The target is an HTH cro/C1-type domain-containing protein from Sphingobium, possibly a single domain of it.

Target sequence: MNIRTARRLSGLTRARFASAVGVSVGTLKRYERGTRFPTERRVIAIEQCLTRLGVNLADLDQPLAIGTAHQ

Starting antibody Fv, with each chain numbered sequentially: VH: QVQLQQSGAELMNPGASVKISCKSTGYNLTKVVMEWVKQRPGHGLEWMGEIIPLLDRINHNEKFKGKAIFTADASSNTAYMELSSLTSEDSAVYYCAREILFDVLGTHYWGQGTLVTVSA VL: DVLMTQTPLSLPVSLGDQASISCRSSQTKLNRNAKRFVEWYLQKPGQSPKLLIYKFSYRFSGVPDRVSGSGSGTDFTLKISRVEAEDLGVYYCFQLAKIPFTFGGGTKLEIK

The predicted pose of the binder on its target:
Amino acid sequence: MNIRTARRLSGLTRARFASAVGVSVGTLKRYERGTRFPTERRVIAIEQCLTRLGVNLADLDQPLAIGTAHQ
Amino acid sequence: QVQLQQSGAELMNPGASVKISCKSTGYNLTKVVMEWVKQRPGHGLEWMGEIIPLLDRINHNEKFKGKAIFTADASSNTAYMELSSLTSEDSAVYYCAREILFDVLGTHYWGQGTLVTVSA
Amino acid sequence: DVLMTQTPLSLPVSLGDQASISCRSSQTKLNRNAKRFVEWYLQKPGQSPKLLIYKFSYRFSGVPDRVSGSGSGTDFTLKISRVEAEDLGVYYCFQLAKIPFTFGGGTKLEIK
């Protein structure tokens, strides 16, 4: 869920954001819906991209979710 | 075998403009961040800004906003930096450097540098 | 802007000595993994800078294991366990966590 908020703060479409972080649009949709979670390596790439887009990651309530889902 | 080849040294009059090229071979500009770095004698390295062609985005160091303009031409695989209203403070070596946008490696390819000398 | 303060400015050594270079970030509220956005470069005379360390502690390809990076909080350290002639030059730390990205002032590693 935080990935969708972060992407919207960046001002990028899903297509452009997916290209920037090296995933398919389908994968990004699953990240945003919470039906799939990125690996830690993918989270780092997303954070690097967000920083270059001027997003302050401290403005997110939680770190981007990593593939350790719970209830 | 990625190379960044910069244009040659420039001797410029005060008030003129100069455009430095940085041609990428072996790798496509569409997936990179192209950084620009200034080095004056005795002043170390300064990050001037970057262009991100995939994102249609330019990030400036505010110090160089209005001084430096960054562009890129994907068809020629070349990035450019234009410096305007040159003064002696602009005399420096200018580097382009490359980072791959979605690969979390640091900036690891640097051009050879372009010396700009602004005469008195 | 984030200020990266390097010390010392000059580090005279004998070959075979251990060398230690310090870099301190002025920003205490970088994102949670601020360490991942610190790099180290070596610039030899007449050459472009070359990446040594990325993500504060990972050696780039071809960098010998006598060169290491570490960090805690806002403090980062580059160590060379046994200085060789190829290690001489100017070392820069660099942060890319917050625009504008900034270099440290440099540390010249030179023979006594």

All structures and binding effects here are model predictions, and experiments might show something different.

## Round 1: CDR-H2 and CDR-H3

Heavy-chain N59R/D103N scores far below the starting design, which stays in place. Originally, heavy-chain Asn59 hydrogen-bonds to the backbone of target Arg52, while heavy-chain Asp103 only grazes target Gln48. The variant cannot be placed reliably on the target, so its contacts offer no explanation. Both substitutions make the binder more positive, which may suit this arginine-rich surface poorly.

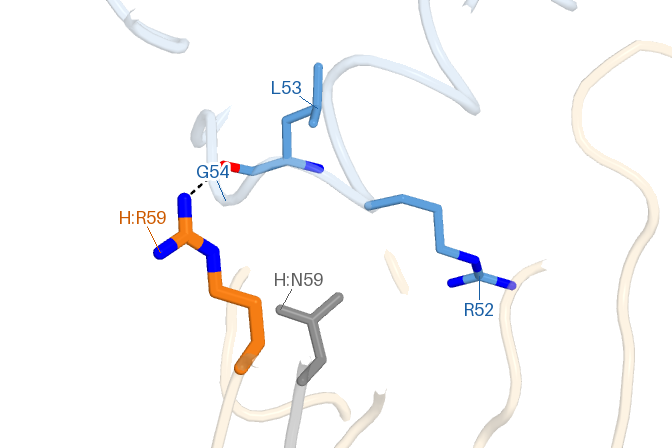
Heavy-chain N59R near target Arg52, Leu53 and Gly54, with the old side chain gray, the new one orange and target residues blue. These views use one predicted model apiece and draw its polar contacts as dashes; the text counts only contacts that most of the models share.

## Round 2: CDR-L3

Light-chain A97R/I99L is predicted to boost binding, and becomes the best design so far. Where the small Ala97 hardly reaches target Thr51, Arg97 makes a backbone hydrogen bond to it and packs against target Leu57. Light-chain position 99 shifts its packing from target Arg52 to Thr51.

Nearby, light-chain Asn33 and Leu96 gain hydrogen bonds to target Glu47 and Gln48, respectively, and light-chain Arg36 switches its salt bridge from target Glu47 to Glu40. Broader light-chain contact plausibly explains the gain, though neither substitution can be credited alone.

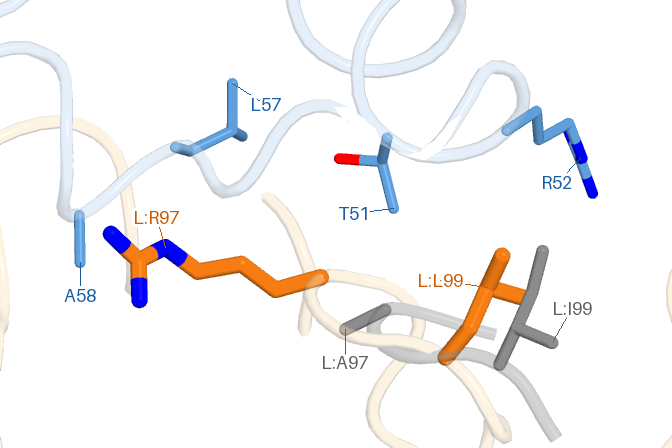
Light-chain A97R/I99L with target Thr51, Arg52, Leu57 and Ala58.

## Round 3: CDR-L3

With light-chain R97Y/F101W, predicted affinity is lower, and the pair is dropped. Tyr97 keeps the old contacts and adds a backbone hydrogen bond with target Leu57 and packing on target Ala58. Trp101 rests against target Thr51 and Arg52, as Phe101 does. However, light-chain Arg36 loses its salt bridge to target Glu40, and light-chain Phe37 leaves target Ile44. The larger rings may buy local contact at the expense of the fit elsewhere.

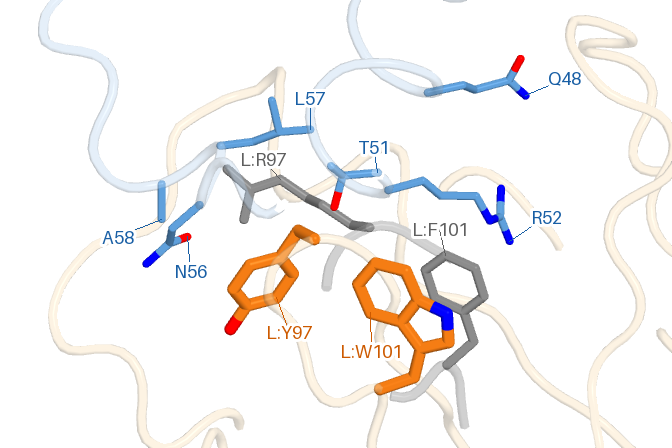
Light-chain R97Y/F101W with target Thr51, Arg52, Leu57 and Ala58.

## Round 4: CDR-H2 and CDR-L3

Heavy-chain N59E/light-chain L96T scores below the best design so far and is set aside. Heavy-chain Glu59 makes no lasting contact, giving up Asn59's hydrogen bond to the backbone of target Arg52. Light-chain Thr96 keeps the backbone bond to target Gln48 but trades leucine's packing for another hydrogen bond. With both charges now tried at heavy-chain 59, a short, neutral amide looks the better match, although each test includes a second substitution.

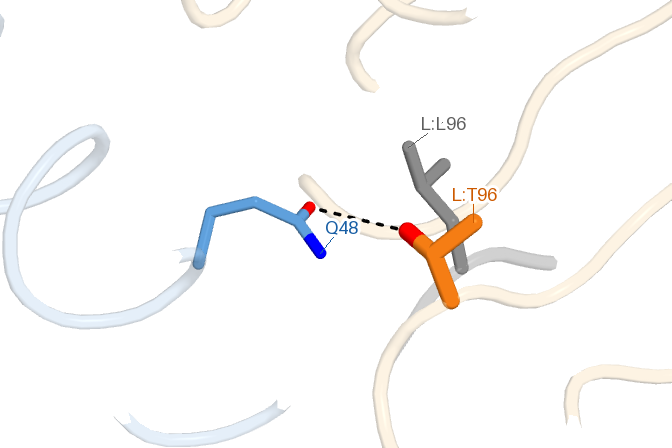
Light-chain L96T beside target Gln48.

## Round 5: CDR-H2 and CDR-H3

Heavy-chain E50N/F102K is predicted to diminish binding sharply, so it is not kept. Heavy-chain Glu50 packs against target Arg52 and forms a salt bridge with it, whereas Asn50 only hydrogen-bonds to its backbone. Heavy-chain Lys102 retains phenylalanine's contact with target Gly22 but loses target Val21. The whole pose shifts, and heavy-chain Ile52 and Arg57 let go of target Arg52. Removing an acid from this arginine is a likely cause, and the added lysine may contribute.

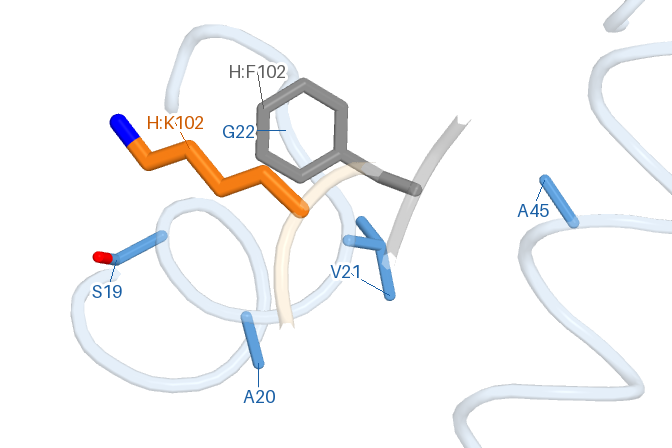
Heavy-chain F102K near target Ala20, Val21 and Gly22.

## Round 6: CDR-H3

Predicted affinity is higher with heavy-chain F102S/V104P, which becomes the best design so far and carries the round 2 substitutions forward. Ser102 gives up phenylalanine's packing on target Gly22, keeps target Val21 and gains a backbone hydrogen bond to target Arg42. Pro104 covers target Ile44 and Ala45, as valine does, and also reaches Gln48. A small residue at 102 and a backbone-restricting proline at 104 may together settle the loop against this helix.

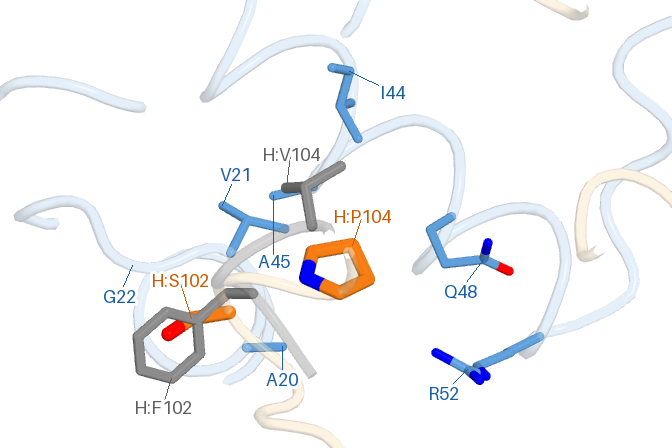
Heavy-chain F102S/V104P with target Val21, Gly22, Ile44, Ala45 and Gln48.

## Round 7: CDR-H2 and CDR-H3

Heavy-chain L55I/L105I leaves predicted affinity about the same, and the best design so far stands. Ile55 keeps leucine's packing on target Leu53 and adds target Leu12 and Arg16, while Ile105 still touches target Ile44. Heavy-chain Asp56 gains a salt bridge to target Arg16, but heavy-chain Arg57 stops packing on target Arg52. Both sites seem to accept a differently branched hydrophobic side chain.

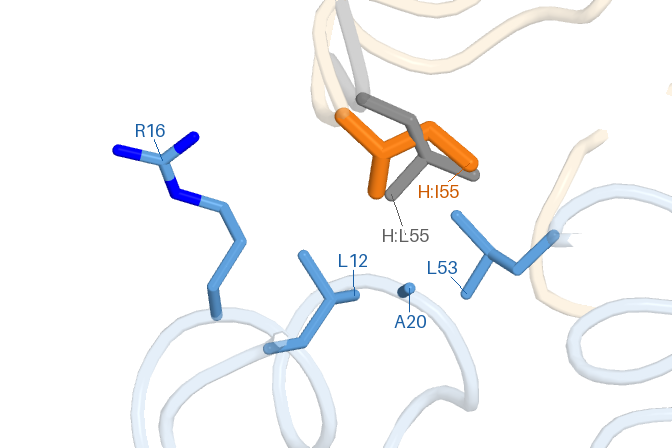
Heavy-chain L55I with target Leu12, Arg16 and Leu53.

## Round 8: CDR-H2 and CDR-L3

Heavy-chain E50Q/light-chain F101L is predicted to diminish binding and is discarded. Glutamine has nearly the shape of heavy-chain Glu50 but no charge, and the salt bridge to target Arg52 dwindles to a marginal contact. Light-chain Leu101 loses the phenyl ring's packing on target Thr51 and Arg52. Both substitutions strip contacts from the same arginine, so their costs cannot be separated.

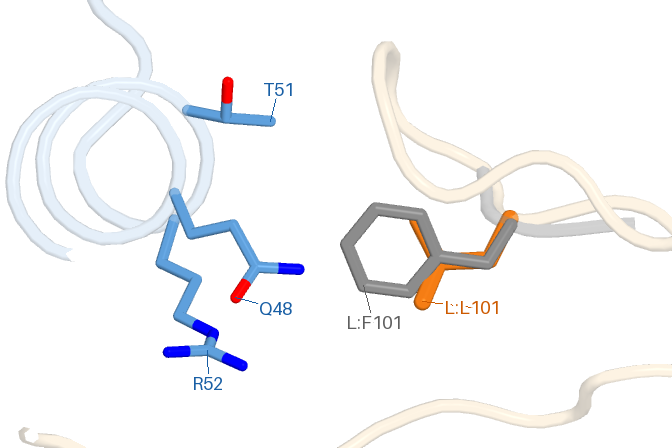
Light-chain F101L near target Gln48, Thr51 and Arg52.

## Round 9: CDR-H3 and CDR-L1

Heavy-chain P104L/light-chain N31V scores below the best design so far, which is retained. Heavy-chain Leu104 leaves proline's site on target Ile44, Ala45 and Gln48, packing instead on Arg41 and Arg42 with a backbone hydrogen bond to Arg41. Heavy-chain Ser102 loses its bond to target Arg42, and heavy-chain Asp103 its salt bridge to target Arg41. Light-chain Val31 forfeits only a faint touch on target Leu57, so the rearranged CDR-H3 is the likelier cause.

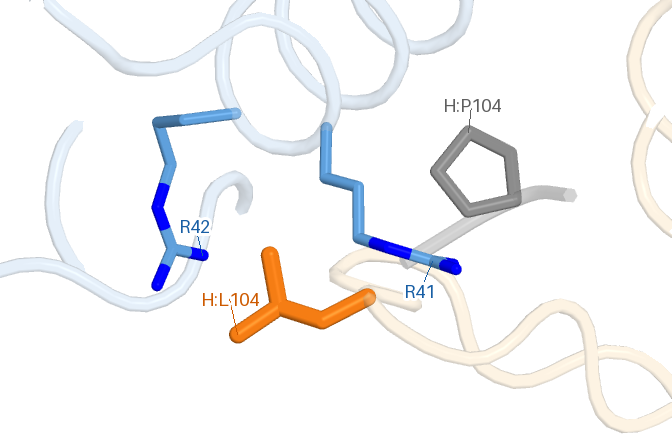
Heavy-chain P104L near target Arg41 and Arg42, with the old binder laid onto the new pose.

## Round 10: CDR-H3 and CDR-L3

For heavy-chain P104I/light-chain F101Y, predicted affinity is much lower, and neither substitution is kept. Heavy-chain Ile104 holds target Ile44 and picks up Arg41, but loses Ala45 and Gln48. Light-chain Tyr101 merely brushes target Gln48, Thr51 and Arg52, and light-chain Leu96 loses its backbone bond to target Gln48. Tyrosine's hydroxyl may be hard to accommodate where phenylalanine packs well, with both chains loosening their hold on the same helix.

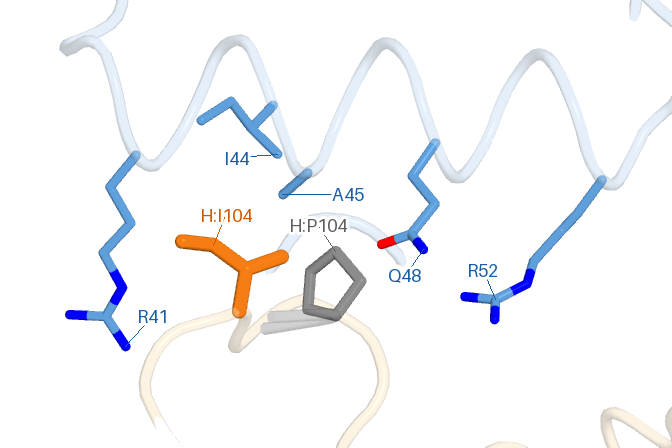
Heavy-chain P104I with target Arg41, Ile44, Ala45 and Gln48.

## Round 11: CDR-H3 and CDR-L3

Combining heavy-chain P104L/light-chain R97T gives lower predicted affinity, so the best design so far is unchanged. Heavy-chain Leu104 now touches target Arg41 and Ala45, leaving Ile44 and Gln48. Light-chain Arg97, which in the current pose packs on target Leu57, gives way to a threonine that scarcely meets target Thr51. Like the original alanine, it may be too short to reach that leucine.

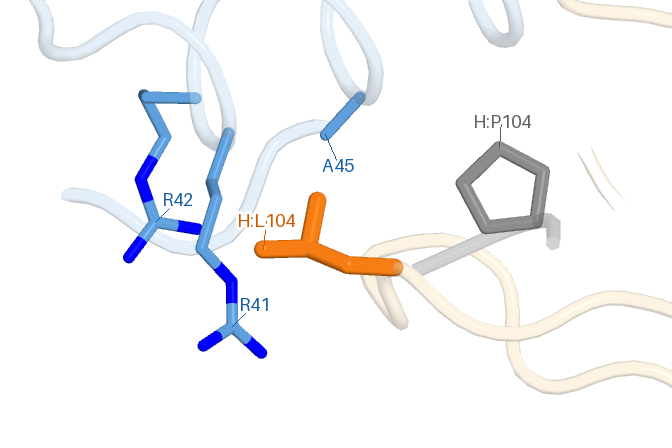
Heavy-chain P104L near target Arg41, Arg42 and Ala45, with the old binder superimposed on the new pose.

## Round 12: CDR-H3

Heavy-chain E99A/P104L is predicted to diminish binding and is not carried forward. Ala99 cannot replace glutamate's salt bridge to target Arg52 and has no stable contact. Leu104 keeps only target Gln48 from proline's site. Leucine lands differently in each round that includes it, suggesting that proline helps fix the loop's shape.

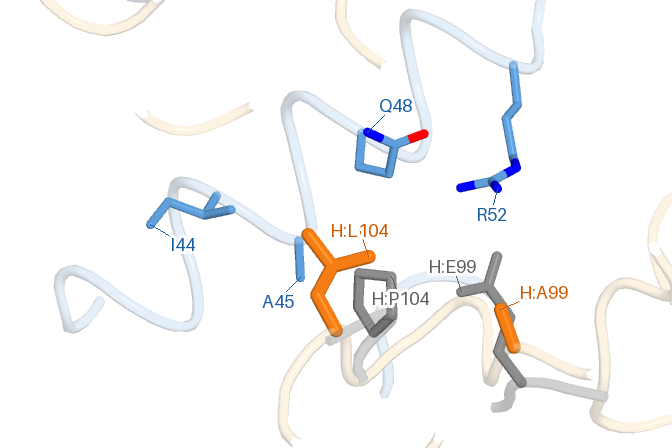
Heavy-chain E99A/P104L with target Ile44, Ala45, Gln48 and Arg52.

## Round 13: CDR-H2 and CDR-H3

Heavy-chain L54F/D103E scores level with the best design so far and does not replace it. Phe54 reproduces leucine's packing on target Ser19 and Ala20 and its backbone hydrogen bond to target Arg16. Glu103 preserves aspartate's salt bridge to target Arg41 and extends to Arg42. Conserving hydrophobicity and charge appears sufficient here, and the extra reach brings no clear predicted gain.

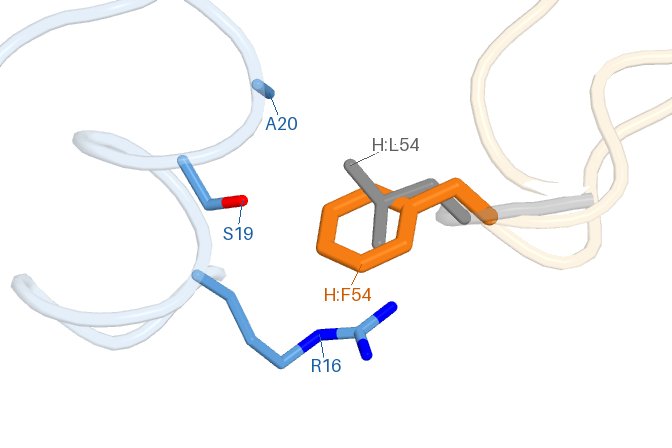
Heavy-chain L54F with target Arg16, Ser19 and Ala20.

## Round 14: CDR-L1 and CDR-L2

Predicted affinity is essentially unchanged by light-chain F37L/F60Y, and the pair is not adopted. Leu37 keeps phenylalanine's packing on target Gln48 while exchanging target Glu47 for Leu57. Light-chain Asn33 loses its hydrogen bond to target Glu47, and light-chain Lys55 gains packing on target Glu40, changes that may offset each other. Neither residue at light-chain 60 makes consistent contact.

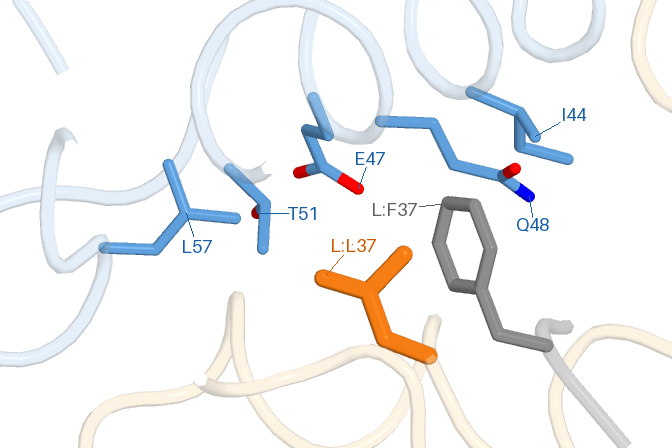
Light-chain F37L with target Glu47, Gln48 and Leu57.

## Round 15: CDR-H3 and CDR-L1

Heavy-chain L105F/light-chain F37Y scores on a par with the best design so far, which stays. Heavy-chain Phe105 adds target Arg41 to leucine's contact with Ile44. Light-chain Tyr37 keeps target Glu47 and Gln48, adding packing on Ile44 and a hydrogen bond to Glu47. Meanwhile, heavy-chain Pro104 slips off target Gln48 and heavy-chain Arg57 stops packing on target Arg52. Both substituted sites seem tolerant of different sizes.

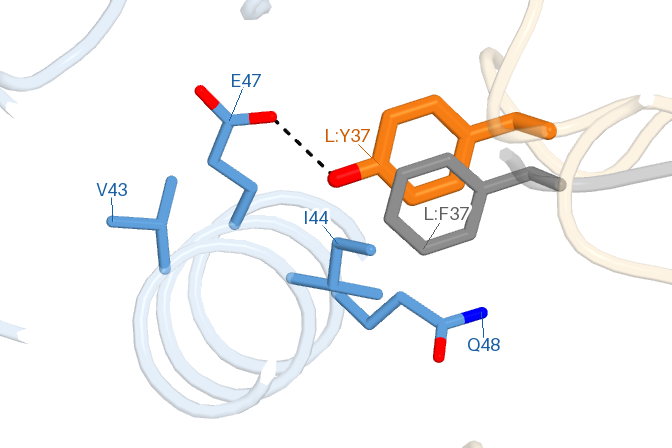
Light-chain F37Y with target Ile44, Glu47 and Gln48.

## Round 16: CDR-H2 and CDR-L1

With heavy-chain L55Q/light-chain R36L, predicted affinity is lower, and the variant is dropped. Heavy-chain Gln55 still packs on target Leu53, though a polar amide probably suits that nonpolar neighbor less well than leucine. The clearer loss is light-chain Arg36's packing and salt bridge with target Glu40. Its uncharged replacement only skims target Glu40 and Ile44.

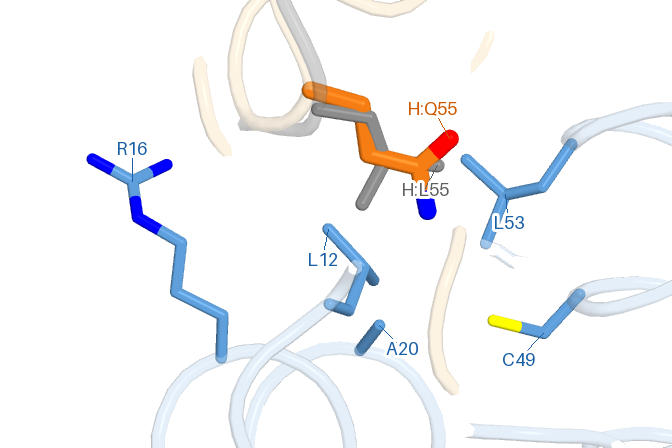
Heavy-chain L55Q near target Leu12, Arg16 and Leu53.

## Round 17: CDR-H2 and CDR-H3

Heavy-chain L55P/D103T scores far below the best design so far and is discarded. Pro55 loses leucine's packing on target Leu53 and hardly touches target Arg16. Its neighbor, heavy-chain Leu54, loses its contacts with target Arg16 and Ser19, suggesting that proline distorts this loop. Thr103 gives up the salt bridge to target Arg41, and heavy-chain Ser102's bond to target Arg42 goes too. Disturbing both loops may explain the size of the drop.

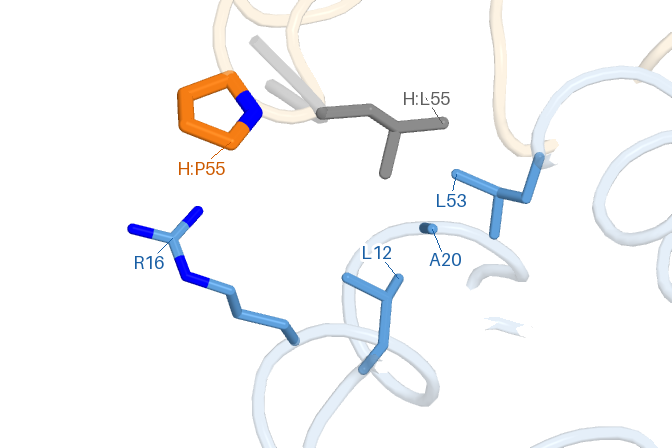
Heavy-chain L55P near target Arg16, Ala20 and Leu53.

## Round 18: CDR-H3

Heavy-chain E99Q/P104F is predicted to diminish binding and is not kept. Gln99 still hydrogen-bonds to target Arg52 but lacks the charge for glutamate's salt bridge. Phe104 retains target Ile44 and Gln48 and loses Ala45. The result fits a preference for an acid at heavy-chain 99 and proline at 104, without isolating either.

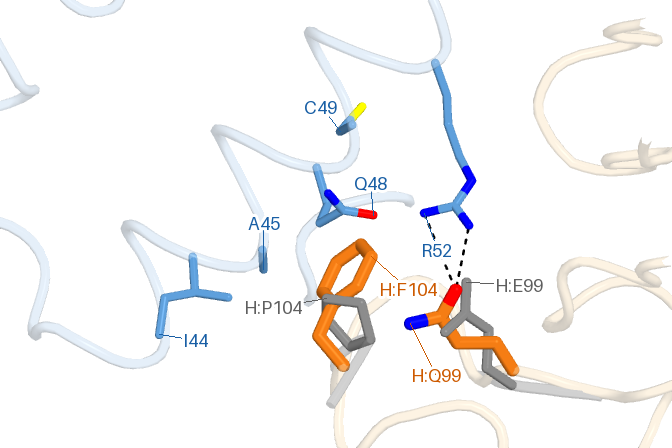
Heavy-chain E99Q/P104F with target Ile44, Ala45, Gln48 and Arg52.

## The final design

The best design overall is the one from round 6, combining light-chain A97R/I99L with heavy-chain F102S/V104P. Its predicted affinity is much higher than the starting design's, and the modelled interface carries moderate confidence.

Final sequence: VH: QVQLQQSGAELMNPGASVKISCKSTGYNLTKVVMEWVKQRPGHGLEWMGEIIPLLDRINHNEKFKGKAIFTADASSNTAYMELSSLTSEDSAVYYCAREILSDPLGTHYWGQGTLVTVSA VL: DVLMTQTPLSLPVSLGDQASISCRSSQTKLNRNAKRFVEWYLQKPGQSPKLLIYKFSYRFSGVPDRVSGSGSGTDFTLKISRVEAEDLGVYYCFQLRKLPFTFGGGTKLEIK

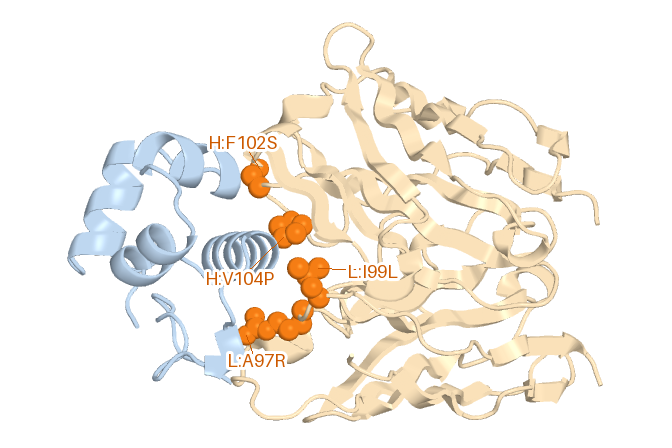
The final complex, with the target pale blue, the binder pale orange and side chains that differ from the start shown as orange spheres.

## What this target wants

Because substitutions come in pairs, preferences at single positions are inferences. The predictions chiefly favor enclosing target Arg52 with acids and packing side chains. Heavy-chain Glu35, Glu50 and Glu99 supply salt bridges, while heavy-chain Val33, Ile52 and Arg57 and light-chain Phe101 pack around it. Heavy-chain Asn59 and Arg57 bond to its backbone.

Along the target helix from Glu40 to Gln48, they favor small Ser102 and rigid Pro104 in the heavy chain, an acid at heavy-chain 103 facing target Arg41, and basic light-chain Arg36 and Lys55 facing target Glu40. Light-chain Leu96 holds target Gln48, and the long light-chain Arg97 reaches target Leu57. Heavy-chain 54, 55 and 105 and light-chain 37 accept the alternative aliphatic or aromatic side chains tried, with no clear predicted gain.

The predictions disfavor neutralizing heavy-chain Glu50, Glu99 or Asp103, or light-chain Arg36. They also count against a charge at heavy-chain 59, lysine at heavy-chain 102, proline or glutamine at heavy-chain 55, and larger hydrophobic residues in place of heavy-chain Pro104. At light-chain 101, they favor phenylalanine over leucine, tyrosine and tryptophan.